# Designing an antibody Fv against a HicA family toxin

The target is a bacterial HicA family toxin from a type II toxin-antitoxin system. Its binding site consists mostly of helices and adjoining loops.

Target sequence: MNLPRDIDFSELIKKLKKIGYMIDRQKGSHIRLKTEINGEHHITVPAPAHDPIKIGTLNNIILDVSEHMGISKKEMIYKLFD

Starting Fv: VH: EVQLVESGGGLVQPGGSLRLSCATSGYTEDFYVIHWVRQAPGKGLEWVASIYSSSGTTNYNQRFKGRFTISLDKSKRTAYLQMNSLRAEDTAVYYCASGYNGELDYWGQGTLVTVSS VL: DIQMTQSPSSLSASVGDRVTITCRASQSISSFLRILLHWYQQKPGKAPKVLISYVSNLQSGVPSRFSGSGSGTDFTLTISSLQPEDFATYYCQHMYNRRWTFGQGTKVEIK

The two are predicted to dock like this:
């Protein structure tokens, strides 16, 4: 149930794409991802870099995704990173 | 066991305000959603608002157009519904309810709000 | 938003009858893992309680005469042999984009 360490935004975007997000647009230093699964939902992340994501930031993104999809954070972590 | 107890209902004049409380207990994890759901006399269930315990994210039924505000005080384990600019059609039993995965697993007994001159 | 329309609004049946209640979504329900469609029973003067989660999963303590099925836009709750204690109003409910929508309810009366 632990969030992965040493994951960067490039990896996170790949994982989100596998569960039904797509890049909607890039605006400056940020990328907006969009899904239509369970309704329209957008996530804005910094443009990909190799630096690991701070745990707090990763947690907030995972919460936002899990809340939209109607599953627990624990189940979402499993689906994204297992 | 999760338990929910509503309070604060009563008689209020049109245009008035009222704050409902939902005392909560029994949560073992910090990922749950508190809802307010209302039921007008002889009518069906209508979702009003929700708040996520972990993120603090709130969501509202647009029918209420910002007249109602949900909040959660985790230190008191109490959720609130602030209702403003009340109208006669807001007369209903107001339930608080809770769940984890898109359903409402636990319900309080409800508190009656009557909006009448 | 997705609207949930139940049919019928009310019904009257005898003990032992098979009862079917339908719930139709205004658009096809998409989901990530499980379809977030649930059924609730509400007896007069009481709060609702969950009967069936995720279309077909019976809650603990719910008699096996209750079952649920469906996909896309059409979902059903079935009571295979109606009992006197099943007199209640039944609601379907869906969560879509962090918004919860109930059907208008189906009142089941025992003849």
């Amino acid at each position: 149930m632990n969030l992965p360490r040493d994951i960067d935004f490039s990896e996170l975007i790949k994982k989100l794409k596998k569960i039904g997000y797509m890049i909607d647009r890039q605006k400056g230093s940020h990328i907006r991802l969009k899904t239509e699964i369970n309704g329209e939902h957008h996530i804005t992340v910094p443009a990909p870099a190799h630096d690991p994501i701070k745990i707090g930031t990763l947690n907030n993104i995972i919460l936002d995704v899990s809340e939209h999809m109607g599953i627990s954070k624990k189940e979402m972590i499993y689906k994204l990173f297992d | 066991e999760v338990q929910l107890v509503e309070s604060g209902g009563g008689l209020v004049q049109p245009g008035g305000s009222l704050r409902l409380s939902c005392a909560t207990s029994g949560y073992t994890e910090d990922f749950y959603v508190i809802h307010w759901v209302r039921q007008a006399p002889g009518k069906g269930l209508e979702w009003v608002a929700s708040i996520y315990s972990s993120s603090g994210t709130t969501n509202y039924n647009q029918r209420f157009k910002g007249r109602f505000t949900i909040s959660l005080d985790k230190s008191k384990r109490t959720a609130y519904l602030q209702m403003n600019s009340l109208r006669a059609e807001d007369t209903a039993v107001y339930y608080c309810a809770s769940g984890y995965n898109g359903e409402l697993d636990y319900w309080g007994q409800g508190t009656l709000v009557t909006v009448s001159s | 938003d997705i609207q949930m329309t139940q049919s019928p609004s009310s019904l009257s049946a005898s003990v032992g009858d098979r009862v079917t209640i339908t719930c139709r979504a205004s658009q096809s329900i998409s989901s990530f893992l499980r379809i977030l469609l649930h059924w609730y029973q509400q007896k007069p003067g009481k709060a609702p309680k969950v009967l069936i989660s995720y279309v077909s999963n019976l809650q603990s303590g719910v008699p096996s005469r209750f079952s649920g099925s469906g996909s896309g836009t059409d979902f059903t709750l079935t009571i295979s042999s109606l009992q006197p204690e099943d007199f209640a109003t039944y609601y379907c409910q869906h969560m879509y984009n962090r918004r919860w929508t109930f059907g208008q309810g189906t009142k089941v009366e025992i003849k």

All structures and outcomes here are computed predictions, untested by experiment. HC and LC mark the binder's heavy and light chains, and residues without either label belong to the target. Numbering runs sequentially along each chain rather than following an antibody scheme. Each trial edits the reference, meaning the best design so far, and is compared with it.

## Trial 1

Q: What does HC Y52W + LC R98L do?

A: Predicted binding is far weaker, and the start remains the reference. LC Arg98 forms salt bridges with Asp64 and Glu67 and a hydrogen bond to His41, which leucine's side chain cannot supply. HC Tyr52 hydrogen-bonds to the Glu67 backbone through a group tryptophan may replace poorly. The variant cannot be placed reliably, and either edit could be responsible.

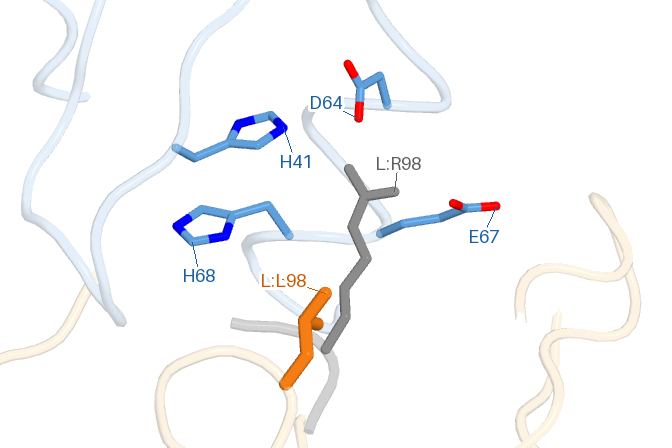
LC R98L is shown with the old side chain gray, the new one orange, and target His41, Asp64, Glu67 and His68 blue. In every panel, a dashed line is a polar contact in that particular model; the text follows the consensus of the predictions, so the two can differ.

## Trial 2

Q: How does LC R34I + LC H94S + LC R98S fare?

A: It scores far below the reference, with no dependable binding geometry. The edits remove the charges that pair LC Arg34 with Glu75 and LC Arg98 with Asp64 and Glu67. That probably matters more than replacing LC His94, which only grazes Asn38.

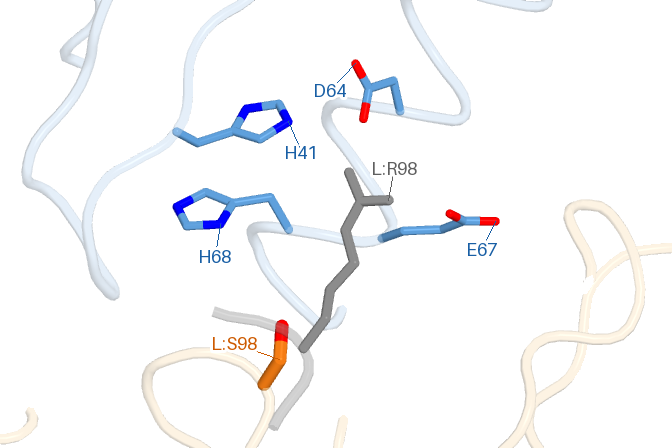
LC R98S is shown with target His41, Asp64, Glu67 and His68.

## Trial 3

Q: What follows from HC T57L?

A: Predicted affinity falls. Threonine and leucine both merely brush Glu67, while elsewhere LC Asn97 loses its hydrogen bond and packing with His68. A hydrophobic side chain may suit this acidic neighborhood poorly, though the local contacts do not explain the result.

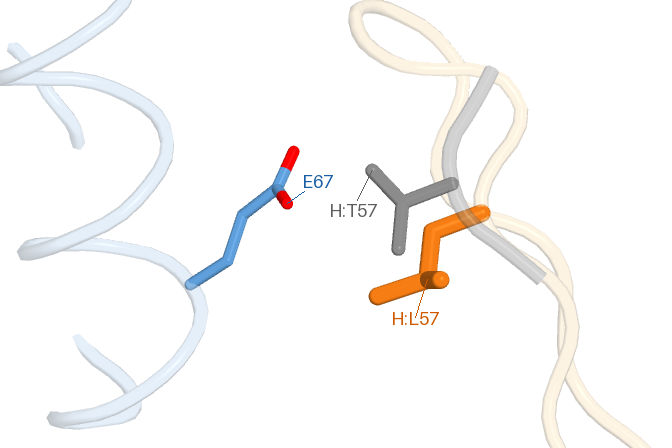
HC T57L appears beside target Glu67.

## Trial 4

Q: How does HC E29D + LC F32L compare?

A: It outperforms the reference in silico, and both edits carry forward. LC Phe32 lies against Ile19, Met69, Ile71, Met76 and Lys79, whereas leucine keeps only Ile19. However, HC Phe31 gains packing with Lys73, and HC Asn101 with Gly70 and Ile71. The smaller side chain may let the heavy chain settle closer. Neither acid at HC 29 makes a lasting contact, but that edit's share is not isolated.

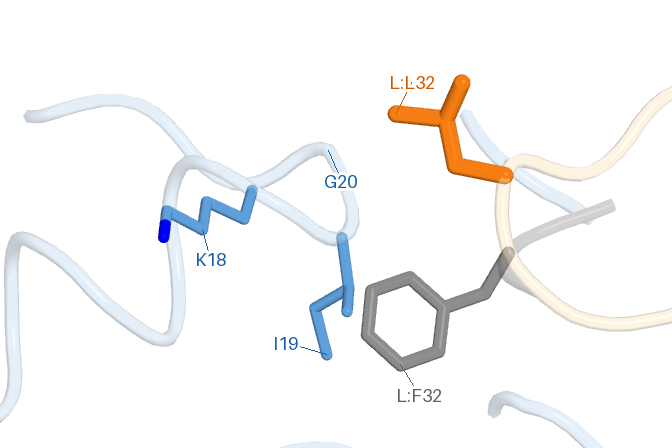
LC F32L is shown near target Lys18, Ile19 and Gly20, with the old binder superimposed on the new pose.

## Trial 5

Q: What happens with HC G102S?

A: Predicted binding is stronger, so the serine joins the reference. This CDR-H3 position keeps its backbone-to-backbone hydrogen bond with Gly70 and now also packs there, taking over from HC Asn101. A small side chain plausibly improves the fit while limiting loop flexibility.

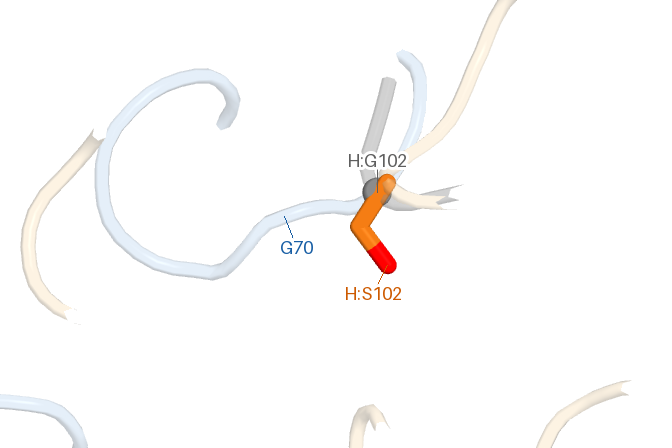
HC G102S appears beside target Gly70.

## Trial 6

Q: What is the effect of HC T28G + HC N101D + LC R34E?

A: The variant is expected to be a much weaker binder, and its placement is uncertain. LC Arg34's salt bridge with Glu75 cannot survive the charge reversal, and aspartate adds another acid where HC Asn101 rests against Ile71. Repulsion is a likely cause. HC Thr28 has no persistent contact to lose.

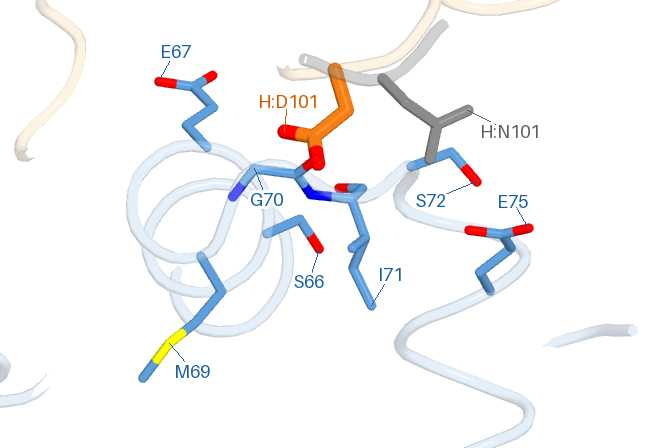
HC N101D is overlaid on the earlier design's pose, near target Gly70, Ile71, Ser72 and Glu75.

## Trial 7

Q: Where does HC D29E + HC T57R + LC R34K land?

A: Predicted affinity rises, and this becomes the reference. In CDR-H2, HC Arg57 forms salt bridges with Asp64 and Glu67, offering the charge that threonine and leucine lack. The restored HC Glu29 leans on Lys74, and LC Lys34 preserves the Glu75 bridge. Hydrogen bonds also return between HC Tyr52 and Glu67, and between LC Arg98 and His41. The arginine is a plausible contributor, although the edits are only tested together.

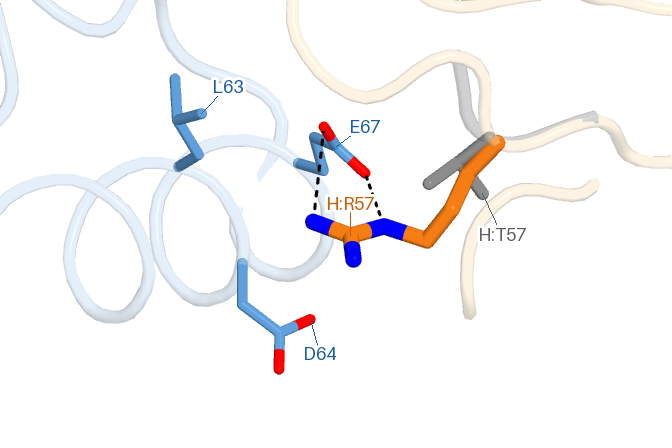
HC T57R is shown with target Leu63, Asp64 and Glu67.

## Trial 8

Q: What does HC N101L + LC L32V do?

A: It scores well below the reference. HC Leu101 packs against Ile71 and Ser72 but lacks asparagine's hydrogen bond to the Ser72 backbone, and neighboring HC Ser102 loses its backbone bond to Gly70. LC Val32 still meets Ile19, so lost polar anchoring in CDR-H3 seems the likelier cause.

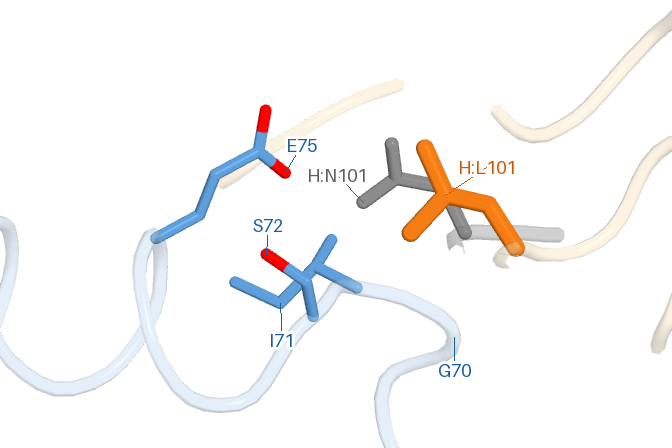
HC N101L appears among target Gly70, Ile71, Ser72 and Glu75.

## Trial 9

Q: How does HC R57K + HC S102T + LC N97T fare?

A: Predicted binding is weaker. HC Lys57 bridges to Asp64 but no longer to Glu67, and HC Thr102 loses the backbone bond to Gly70. LC Thr97 trades hydrogen bonds with Asn38 and His68 for packing against Gly39. Even conservative swaps appear to disturb the geometry these polar contacts require.

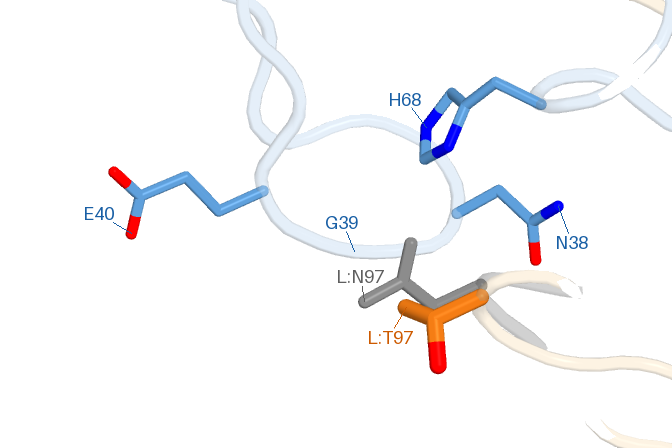
LC N97T is shown with target Asn38, Gly39, Glu40 and His68.

## Trial 10

Q: What follows from HC F31L + HC Y52K + LC S31V?

A: Predicted affinity falls sharply. HC Phe31 spans Leu63, Ser66, Glu67, Ser72 and Lys73, while leucine reaches only Leu63. HC Lys52 drops tyrosine's bond to the Glu67 backbone and, despite its charge, gains no salt bridge. LC Ser31 has only a glancing contact with Ile37 to lose, so the heavy-chain edits probably dominate.

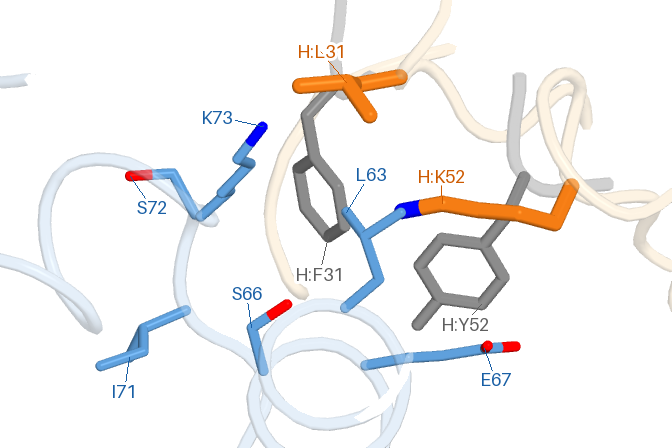
HC F31L + HC Y52K is shown with target Leu63, Ser66, Glu67, Ile71, Ser72 and Lys73.

## Trial 11

Q: How does HC R57W + LC K34T compare?

A: It greatly underperforms in silico. HC Trp57 finds no stable contact in place of the bridges to Asp64 and Glu67. LC Thr34 gives up the Glu75 bridge and only skims Ile71. A new bridge between HC Glu29 and Lys74 apparently cannot compensate.

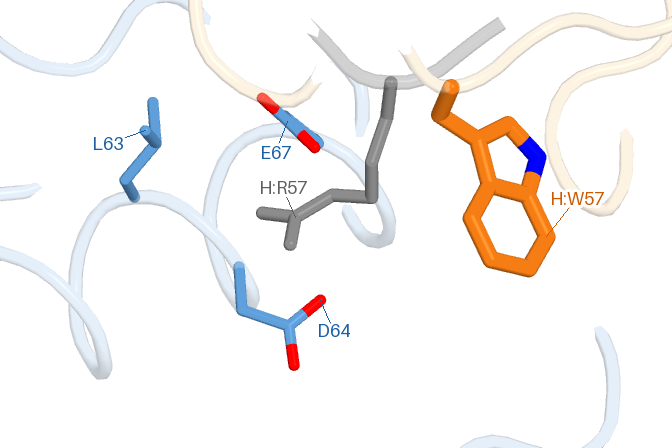
HC R57W appears with target Leu63, Asp64 and Glu67.

## Trial 12

Q: What happens with HC Y100F + LC L33Y + LC L36A?

A: Predicted binding is much weaker. LC Tyr33 exchanges leucine's packing against Ile19 and Met69 for Ile71 and Glu75, hydrogen-bonding to the latter. The other edits trim marginal contacts, and LC Arg98 loses its bond to His41. With gains as well as losses, the contacts do not readily explain so large a drop.

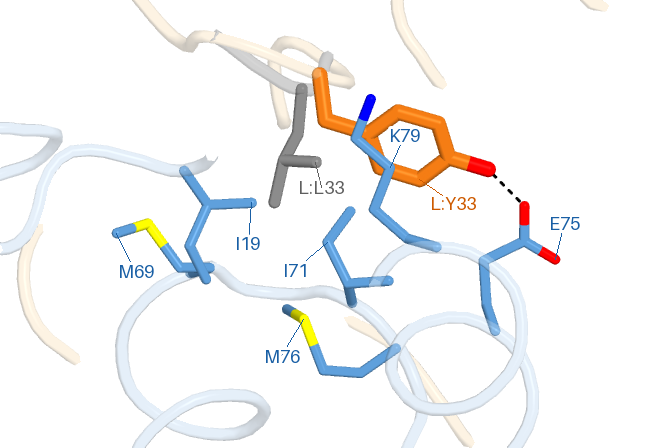
LC L33Y is shown with target Ile19, Met69, Ile71, Glu75, Met76 and Lys79.

## Trial 13

Q: What is the effect of LC L32F + LC M95Q + LC R98P?

A: The design scores far below the reference. LC Pro98 abandons arginine's network with His41, Asp64, Glu67 and His68, probably the main cost. LC Phe32 adds packing with Gly20 and Ile37, while LC Gln95, like methionine, touches the target only lightly.

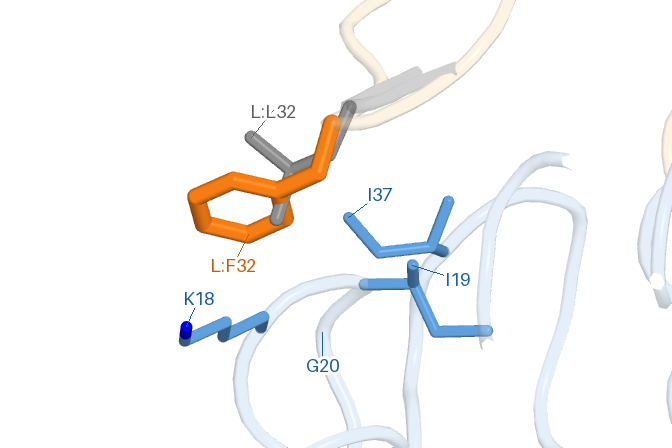
LC L32F appears beside target Lys18, Ile19, Gly20 and Ile37.

## Trial 14

Q: Where does HC Y52E + LC Y96F land?

A: Predicted affinity falls steeply. HC Glu52 loses the hydrogen bond to the Glu67 backbone and puts a negative charge beside that acid. LC Phe96 retains tyrosine's packing with Asn38 and Gly39, which suggests the heavy-chain edit does more harm.

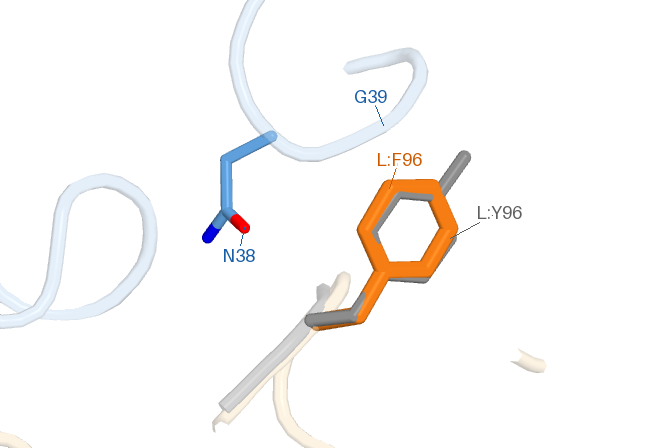
LC Y96F is shown with target Asn38 and Gly39.

## Trial 15

Q: What does HC F31G + HC N101D + LC L33W do?

A: The variant is expected to be a weaker binder, so the reference stands. HC Gly31 loses all of phenylalanine's packing. HC Asp101 keeps the Ser72 backbone bond but sits near the like-charged Glu75. LC Trp33 trades Met69 for Ile71 and Met76, which may cushion those losses.

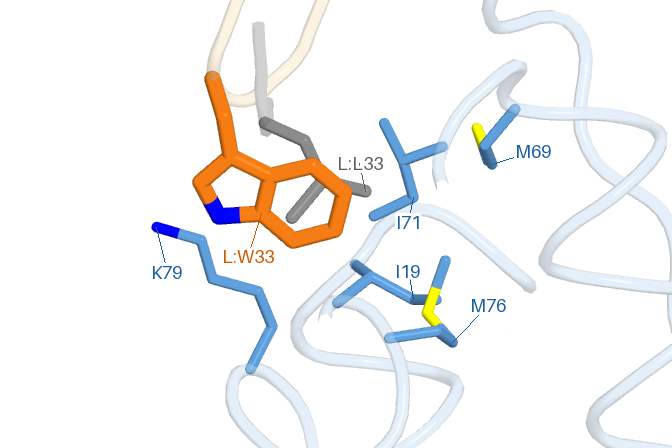
LC L33W appears among target Ile19, Met69, Ile71, Met76 and Lys79.

## The final design

The best design comes from trial 7 and scores far above the start. It carries HC T57R + HC G102S + LC F32L + LC R34K, with HC 29 back at glutamate.

Final Fv: VH: EVQLVESGGGLVQPGGSLRLSCATSGYTEDFYVIHWVRQAPGKGLEWVASIYSSSGRTNYNQRFKGRFTISLDKSKRTAYLQMNSLRAEDTAVYYCASGYNSELDYWGQGTLVTVSS VL: DIQMTQSPSSLSASVGDRVTITCRASQSISSLLKILLHWYQQKPGKAPKVLISYVSNLQSGVPSRFSGSGSGTDFTLTISSLQPEDFATYYCQHMYNRRWTFGQGTKVEIK

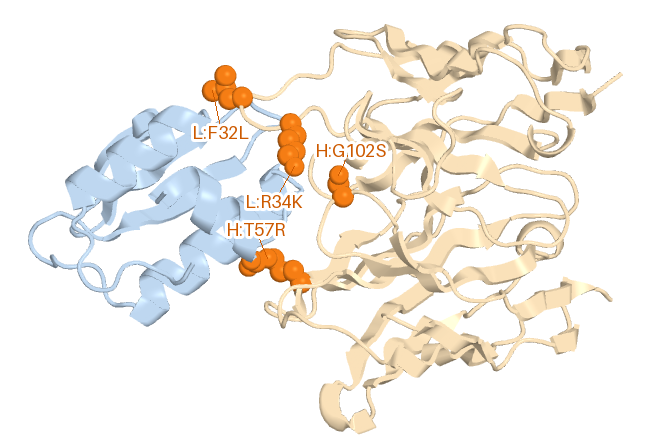
The final complex shows the target in pale blue, the binder in pale orange, and side chains that differ from the start as orange spheres.

## What this target wants

The predictions favor positive side chains facing the target's acids: arginine at HC 57 and LC 98 for Asp64 and Glu67, and lysine or arginine at LC 34 for Glu75.

They also favor hydrogen bonds to the target's backbone from HC Tyr52, HC Asn101, HC Ser102 and LC Asn97. For packing, the preferred design has aromatic rings at HC 31 and LC 96, and leucines at LC 32 and LC 33 beside Ile19.

Most of these preferences are inferred from combined edits. Within that limit, the predictions argue against placing acids near Glu67 or Glu75, replacing salt bridges or hydrogen bonds with hydrophobic bulk, and shrinking HC Phe31.